The starting design is a 69-residue helical minibinder modelled against a DUF1643 domain-containing protein from Bacillales.

Target: MKIVSENIKSTAVFSEDQNHEYRYLLTREWDSNKKKATVIMLNPSKATHLKFDTTIMNVHNFIIDYENESYGSYSIVNLFAYRSTDPKLLVNRRQNFEMENDKFLKDAFDNSDIIIIAWGRDFSKVNAITRREINARISNVLEILRAYQNKIYIFWDGKEELINIMPRHPVFLKSYWKLIEYNI

Starting design: KKFKDLDDLSDSEKEELFDFIVEEVGANYVVNWFDDKSSVSDVTKEEKLELLEFFFSEIKSDFEDYLAQ

Co-folded model of the target and the binder:
Amino acid sequence: MKIVSENIKSTAVFSEDQNHEYRYLLTREWDSNKKKATVIMLNPSKATHLKFDTTIMNVHNFIIDYENESYGSYSIVNLFAYRSTDPKLLVNRRQNFEMENDKFLKDAFDNSDIIIIAWGRDFSKVNAITRREINARISNVLEILRAYQNKIYIFWDGKEELINIMPRHPVFLKSYWKLIEYNI
Amino acid sequence: KKFKDLDDLSDSEKEELFDFIVEEVGANYVVNWFDDKSSVSDVTKEEKLELLEFFFSEIKSDFEDYLAQ
Repeated sequence: MKIVSENIKSTAVFSEDQNHEYRYLLTREWDSNKKKATVIMLNPSKATHLKFDTTIMNVHNFIIDYENESYGSYSIVNLFAYRSTDPKLLVNRRQNFEMENDKFLKDAFDNSDIIIIAWGRDFSKVNAITRREINARISNVLEILRAYQNKIYIFWDGKEELINIMPRHPVFLKSYWKLIEYNI
Repeated sequence: KKFKDLDDLSDSEKEELFDFIVEEVGANYVVNWFDDKSSVSDVTKEEKLELLEFFFSEIKSDFEDYLAQ
């Protein structure tokens, strides 16, 4: 009889302020020989390298099982690095901290086998100025993403009509959903 | 039944959608979404509407399927 120990490495990169108000990267890795996924969302919430929130739990469980367990890590990056559950609070973000974000995006995209766009699709809830800033940021990040077109996907529930489909946020993601190619 | 937007829902259907979302994501997620609540029962009608407006496009087809059962 053989007994083995197995590990997971969890890493987060934050701003150095007292409250870690910005999260630039969250990575979990359990097999360095398997595929790597990057998921890009709107902005981080409460999850850290130690603690899950519902969104990260859903992504975690989805990636582990996907394609016959062919993935060994995921990275979470965001359009904005400012941590808030309520996107209306994005108005409080400071540009000197946000300007560090793009290097983490590019590094994650370069090192991943797939990129999953999951920033959501209805920003009518935020004020008009913040909505314009989100849309401008999406356009900027899409320009970065054009270099990676061959590995861009979105979550799909298996039933939503594909015509004009837009990226879904993973808060409602189920383990039996699928990834579909997404043309930017 | 299909909904175009949130205004197509009655007040009763909006309350039912809120409860549906709580079941899907968990009470702790909903409480934390507002920052100033200690339980789901503290969420006002207006605050429920804010959350619904944010999530409607993400959840509407699941809710339509739920109602059809």

The binder's I21, V25, F55 and I59 gather around target F172, an aromatic loop residue. Its second helix rests against target K46, T54 and T85, while its third offers acidic side chains to target K88, K159 and R168. Every structure and outcome here is a computed prediction, untested in the lab.

## E50D + E53V

Q: What happens with E50D + E53V, both in the binder's third helix?

A: The variant scores about level with the start, which remains the working design. The shorter D50 keeps the salt bridge to target K88, and V53 lies against target K125 as the glutamate did. That contact appears not to need a negative charge.

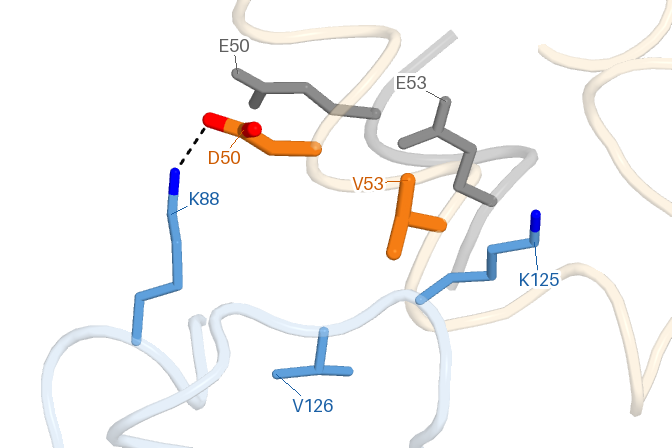
E50D + E53V near target K88, K125 and V126, with old side chains gray, new ones orange and target residues blue. Only one of the repeated predictions is pictured each time, with dashes for its possible hydrogen bonds; some don't hold up in repeat predictions, and the text doesn't count them.

## W33Y + S57Q

Q: How does the binder respond to W33Y + S57Q?

A: It scores much the same, and neither mutation is kept. Originally, W33 touches target T85 and S57 makes a backbone hydrogen bond to target R121. The variant cannot be placed reliably, so its new contacts are unknown.

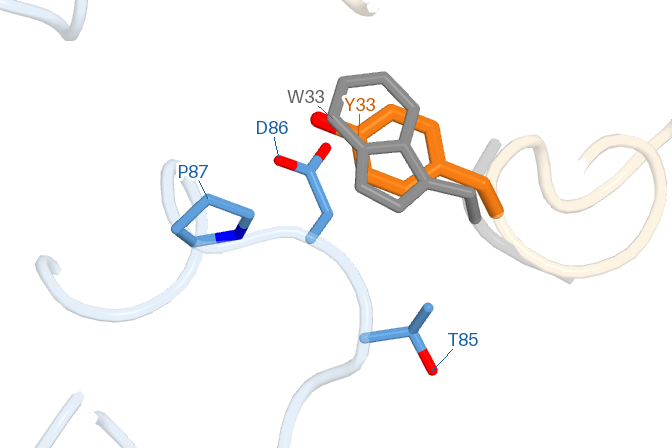
W33Y beside target T85, D86 and P87.

## Y29I + E58Y

Q: Y29I + E58Y removes a tyrosine from the second helix and adds one to the third. What follows?

A: The modelled interface deteriorates, so the start stays. Y29 had rested on target T54 and V171, while E58 had a salt bridge to target R168 and hydrogen bonds to the target backbone at R121 and H169. Losing either the ring or the acid could be costly, but the new pose is too uncertain to tell.

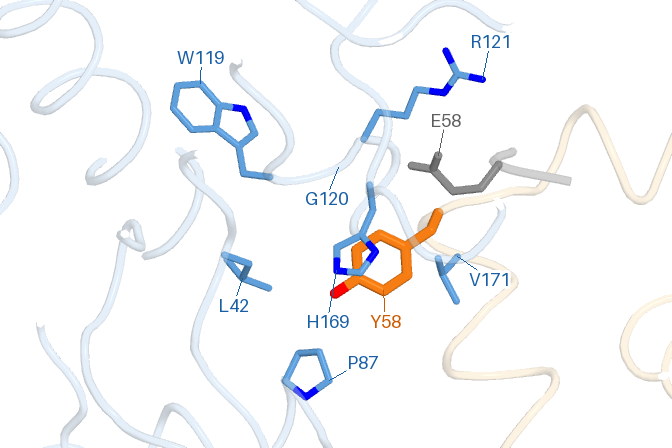
E58Y among target residues including W119, R121, H169 and V171.

## E24Q + E53Q

Q: What comes of turning two acids into amides with E24Q + E53Q?

A: The result is essentially a tie, and the working design stands. Q24 replaces a salt bridge to target K174 with a hydrogen bond and also touches target F172, which may compensate. Q53 stays against target K125.

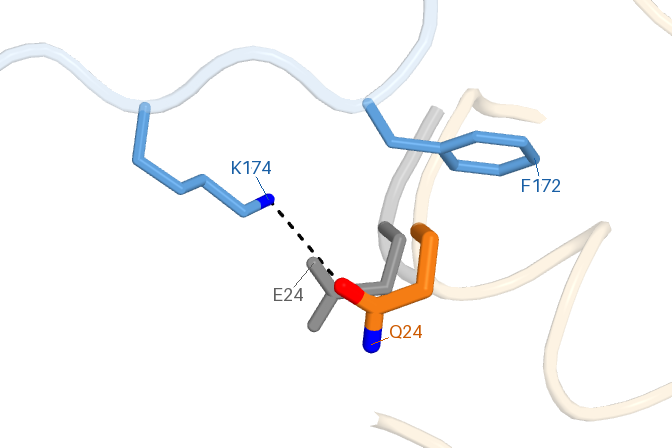
E24Q next to target F172 and K174.

## I21W + E24I

Q: How does I21W + E24I, in the first helix, fare?

A: It scores below the working design and is dropped. Isoleucine cannot reproduce E24's salt bridge to target K174, and tryptophan may be too bulky where I21 meets target F172. Without a dependable pose, these explanations are tentative.

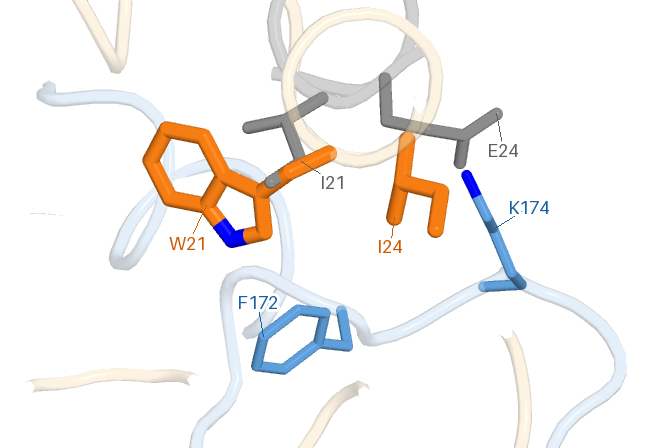
I21W + E24I by target F172 and K174.

## N32D + E58D

Q: What do the two aspartates of N32D + E58D do?

A: The modelled interface improves greatly, and this becomes the working design. N32 simply leaned on target K46, whereas D32 adds a salt bridge to it and touches target T85. D58 gives up the glutamate's hydrogen bonds to the target backbone at R121 and H169, but now pairs its charge with both target R121 and R168. Better matching of these basic loops is a likely reason, though neither mutation can be credited alone.

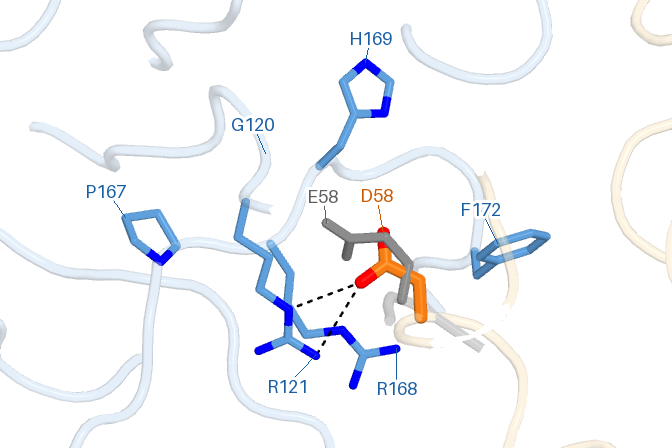
E58D with target R121, R168, H169 and F172 nearby.

## D58E + D62E

Q: D58E + D62E lengthens two acids by one carbon each. Where does it land?

A: It lands below the working design, so both aspartates stay. E58 recovers its earlier hydrogen bonds but loses the salt bridge to target R121. E62 switches from target K159 to R168 and sits near the like-charged target D157. With charge unchanged, reach seems to matter.

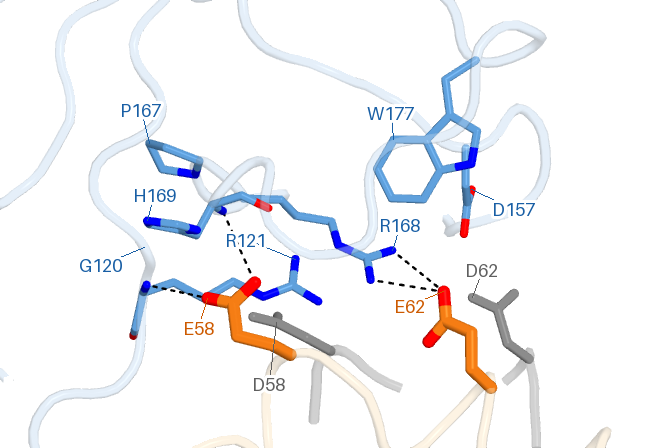
D58E + D62E around target R121, D157, R168 and H169.

## F55A + D58W

Q: What is the effect of F55A + D58W, which shrinks one side chain and enlarges another?

A: The variant scores far below the working design and is discarded. No trustworthy pose emerges. Alanine lacks the ring that covered target V171 and F172, and tryptophan lacks the charge that engaged target R121 and R168, so two anchors probably disappear together.

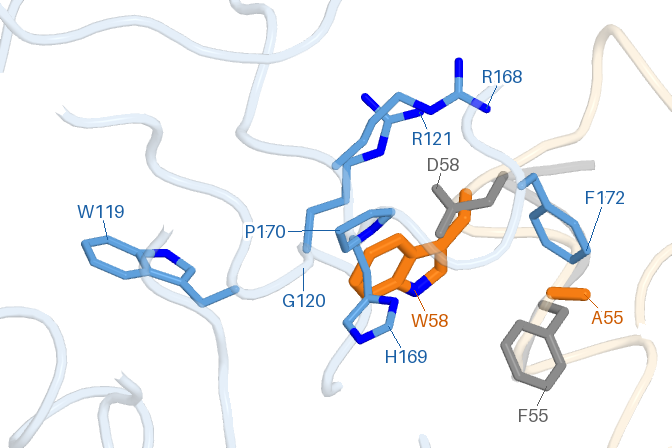
F55A + D58W laid onto the earlier design's pose, near target R121, R168, H169 and F172.

## I21L + D62K

Q: How does I21L + D62K, a conservative swap plus a charge reversal, turn out?

A: The modelled interface deteriorates sharply, and the pair is left behind. L21 touches target F172 just as isoleucine did. K62, however, loses the salt bridge to target K159 and only grazes target K174 and Y176. Placing a positive charge near these lysines looks like the larger problem, although it is not tested separately.

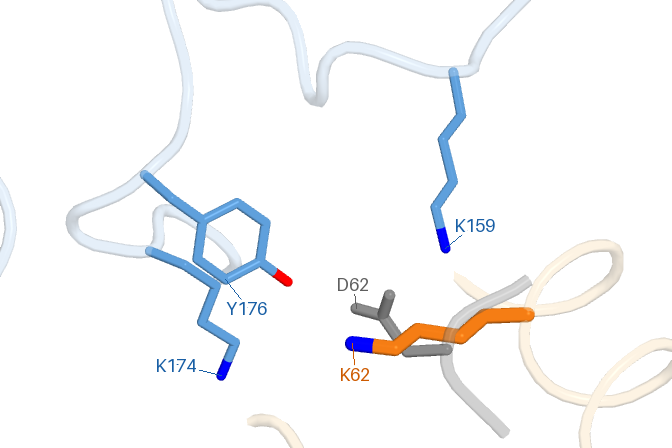
D62K with target K159, K174 and Y176.

## E24M + F54W

Q: What does E24M + F54W bring?

A: It scores below the working design and is not adopted. M24 still touches target F172 and K174 but cannot form the salt bridge. W54 extends beyond the old contact with target P87 to reach target L42, F123 and V126. The extra packing may fail to repay the lost charge, or the larger ring may fit awkwardly.

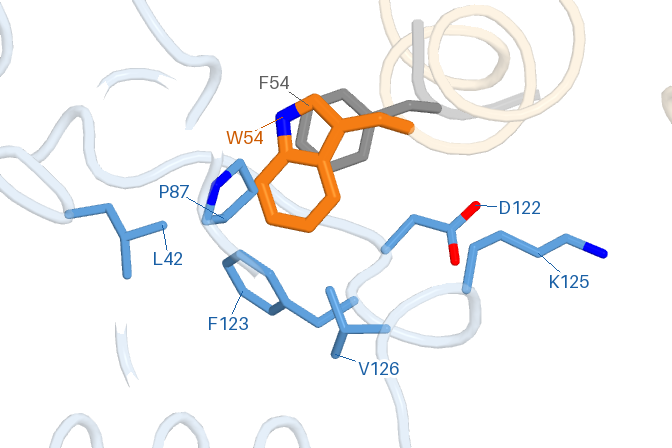
F54W amid target L42, P87, F123 and V126.

## E53D + D58L

Q: Where does E53D + D58L leave the binder?

A: It falls far below the working design, which is retained. The pose is unresolved, including whether D53 still meets target K125. Leucine resembles aspartate in shape but cannot make its salt bridges to target R121 and R168, a plausible cause of the drop.

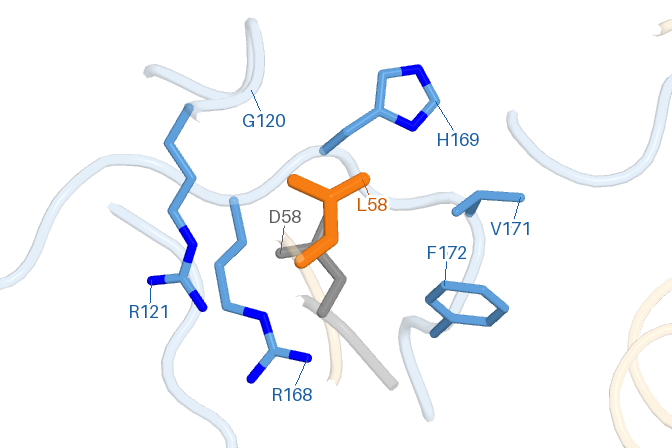
D58L superimposed on the earlier design's pose, beside target R121, R168, H169 and F172.

## F54Y + F55W

Q: What happens when F54Y + F55W changes two neighbouring aromatics?

A: The modelled interface improves, and both mutations join the working design. Y54 keeps the contact with target P87, while W55 retains target V171 and F172 and adds H169. Elsewhere, binder W33 gains contacts with target D86 and P87, and binder S57 regains a backbone hydrogen bond to target R121. Broader packing may explain the gain, which comes even though binder D32 loses its salt bridge to target K46.

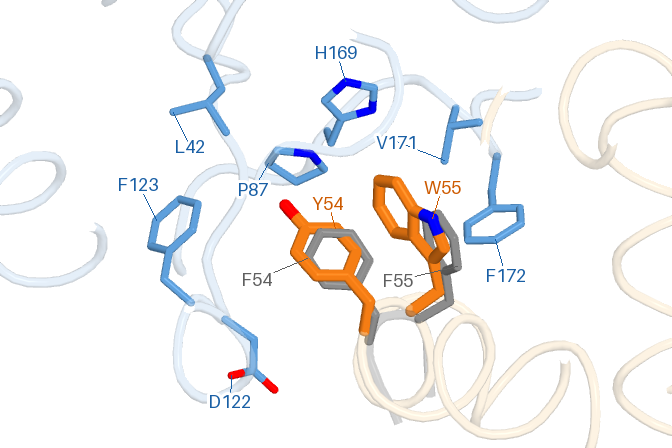
F54Y + F55W alongside target P87, H169, V171 and F172.

## E53D + Y54E

Q: How do the adjacent acids of E53D + Y54E perform?

A: The variant scores far below the working design and is set aside. E54 leaves target P87 for K125, which D53 now scarcely reaches. Binder V25 also loses its contacts with target T54 and V171, and binder Y29 parts from target T85. This suggests that a ring at position 54 helps seat the other helices too.

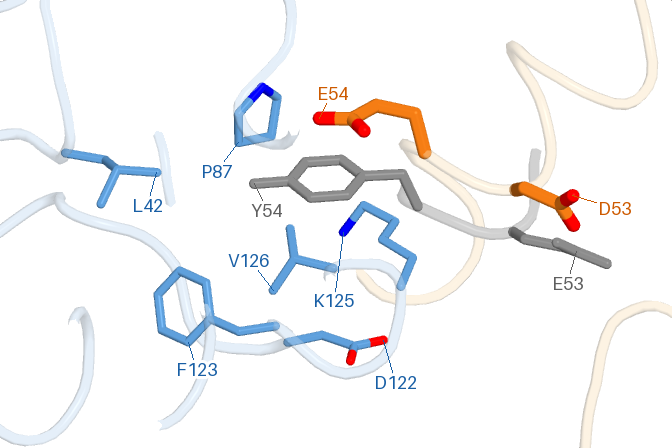
E53D + Y54E near target P87, D122, F123 and K125.

## V31L + S57D

Q: What difference does V31L + S57D make?

A: It scores above the working design and takes its place. D57 keeps the serine's backbone hydrogen bond to target R121 and adds a salt bridge to the same arginine. Position 31 has no stable target contact before or after, so S57D is the likelier contributor, although leucine could help by stabilising the second helix.

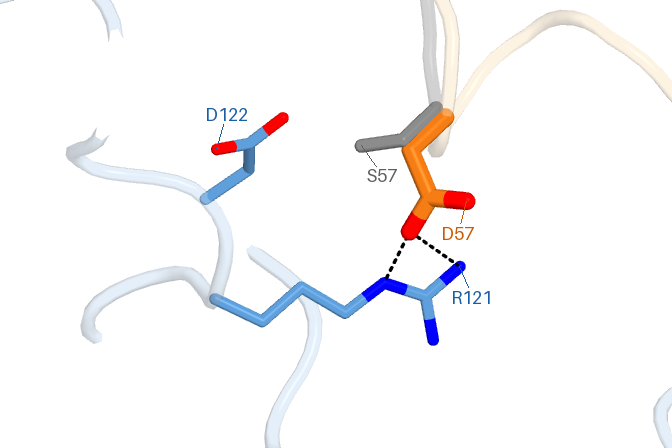
S57D next to target R121 and D122.

## E24Y + W55E

Q: E24Y + W55E trades an acid for an aromatic and an aromatic for an acid. What results?

A: The modelled interface deteriorates severely, and the working design is unchanged. The variant has no reliable placement. Tyrosine cannot keep E24's salt bridge to target K174, and glutamate probably suits the largely nonpolar patch at target H169, V171 and F172 much less well than W55.

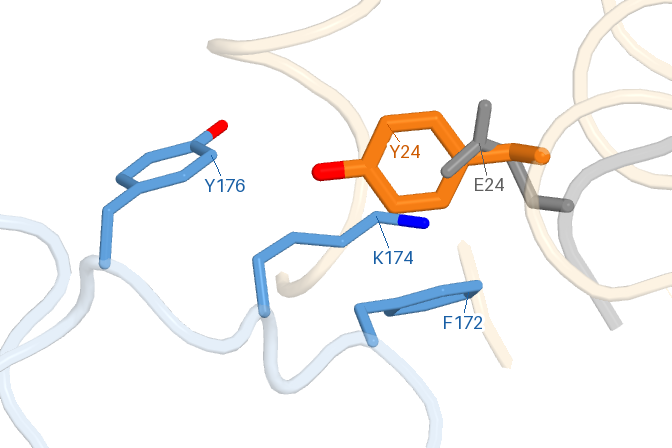
E24Y beside target F172, K174 and Y176.

## The resulting design

The best design overall carries V31L + N32D + F54Y + F55W + S57D + E58D. It scores far above the start, and its interface is predicted with confidence.

Final design: KKFKDLDDLSDSEKEELFDFIVEEVGANYVLDWFDDKSSVSDVTKEEKLELLEYWFDDIKSDFEDYLAQ

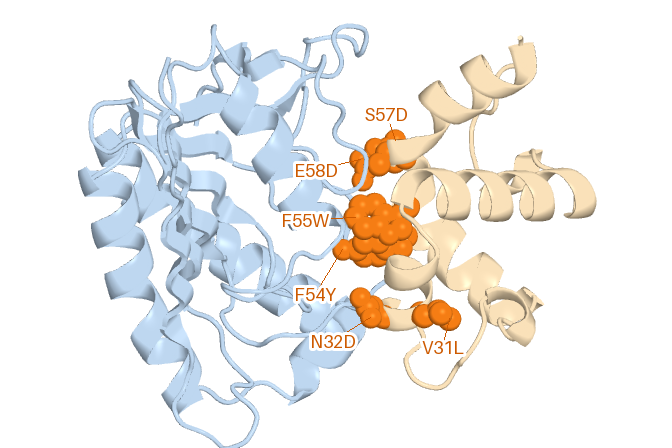
The whole final complex, with the target pale blue, the binder pale orange and side chains that differ from the start as orange spheres.

## What this target wants

The predictions favor a hydrophobic core flanked by acids. Binder I21, V25, W55 and I59 surround target F172, with Y29 against target V171. Binder W33 and Y54 cover target P87. The best-scoring aromatic pairing is tyrosine at 54 with tryptophan at 55.

For the target's basic loops, the models favor short acids: binder D57 and D58 at target R121, and binder D62 and D65 at target K159. Binder D32 belongs to the best design, though its salt bridge does not persist. Binder position 24 seems to want glutamate or glutamine to bond with target K174. There is some freedom at binder position 50, which accepts either acid, and at 53, which tolerates valine or glutamine.

The predictions argue against aromatic or hydrophobic residues at binder positions 24 and 58, a positive charge at 62, and losing the ring at 54 or 55. Because the mutations come in pairs, each of these preferences is an inference about predicted binding.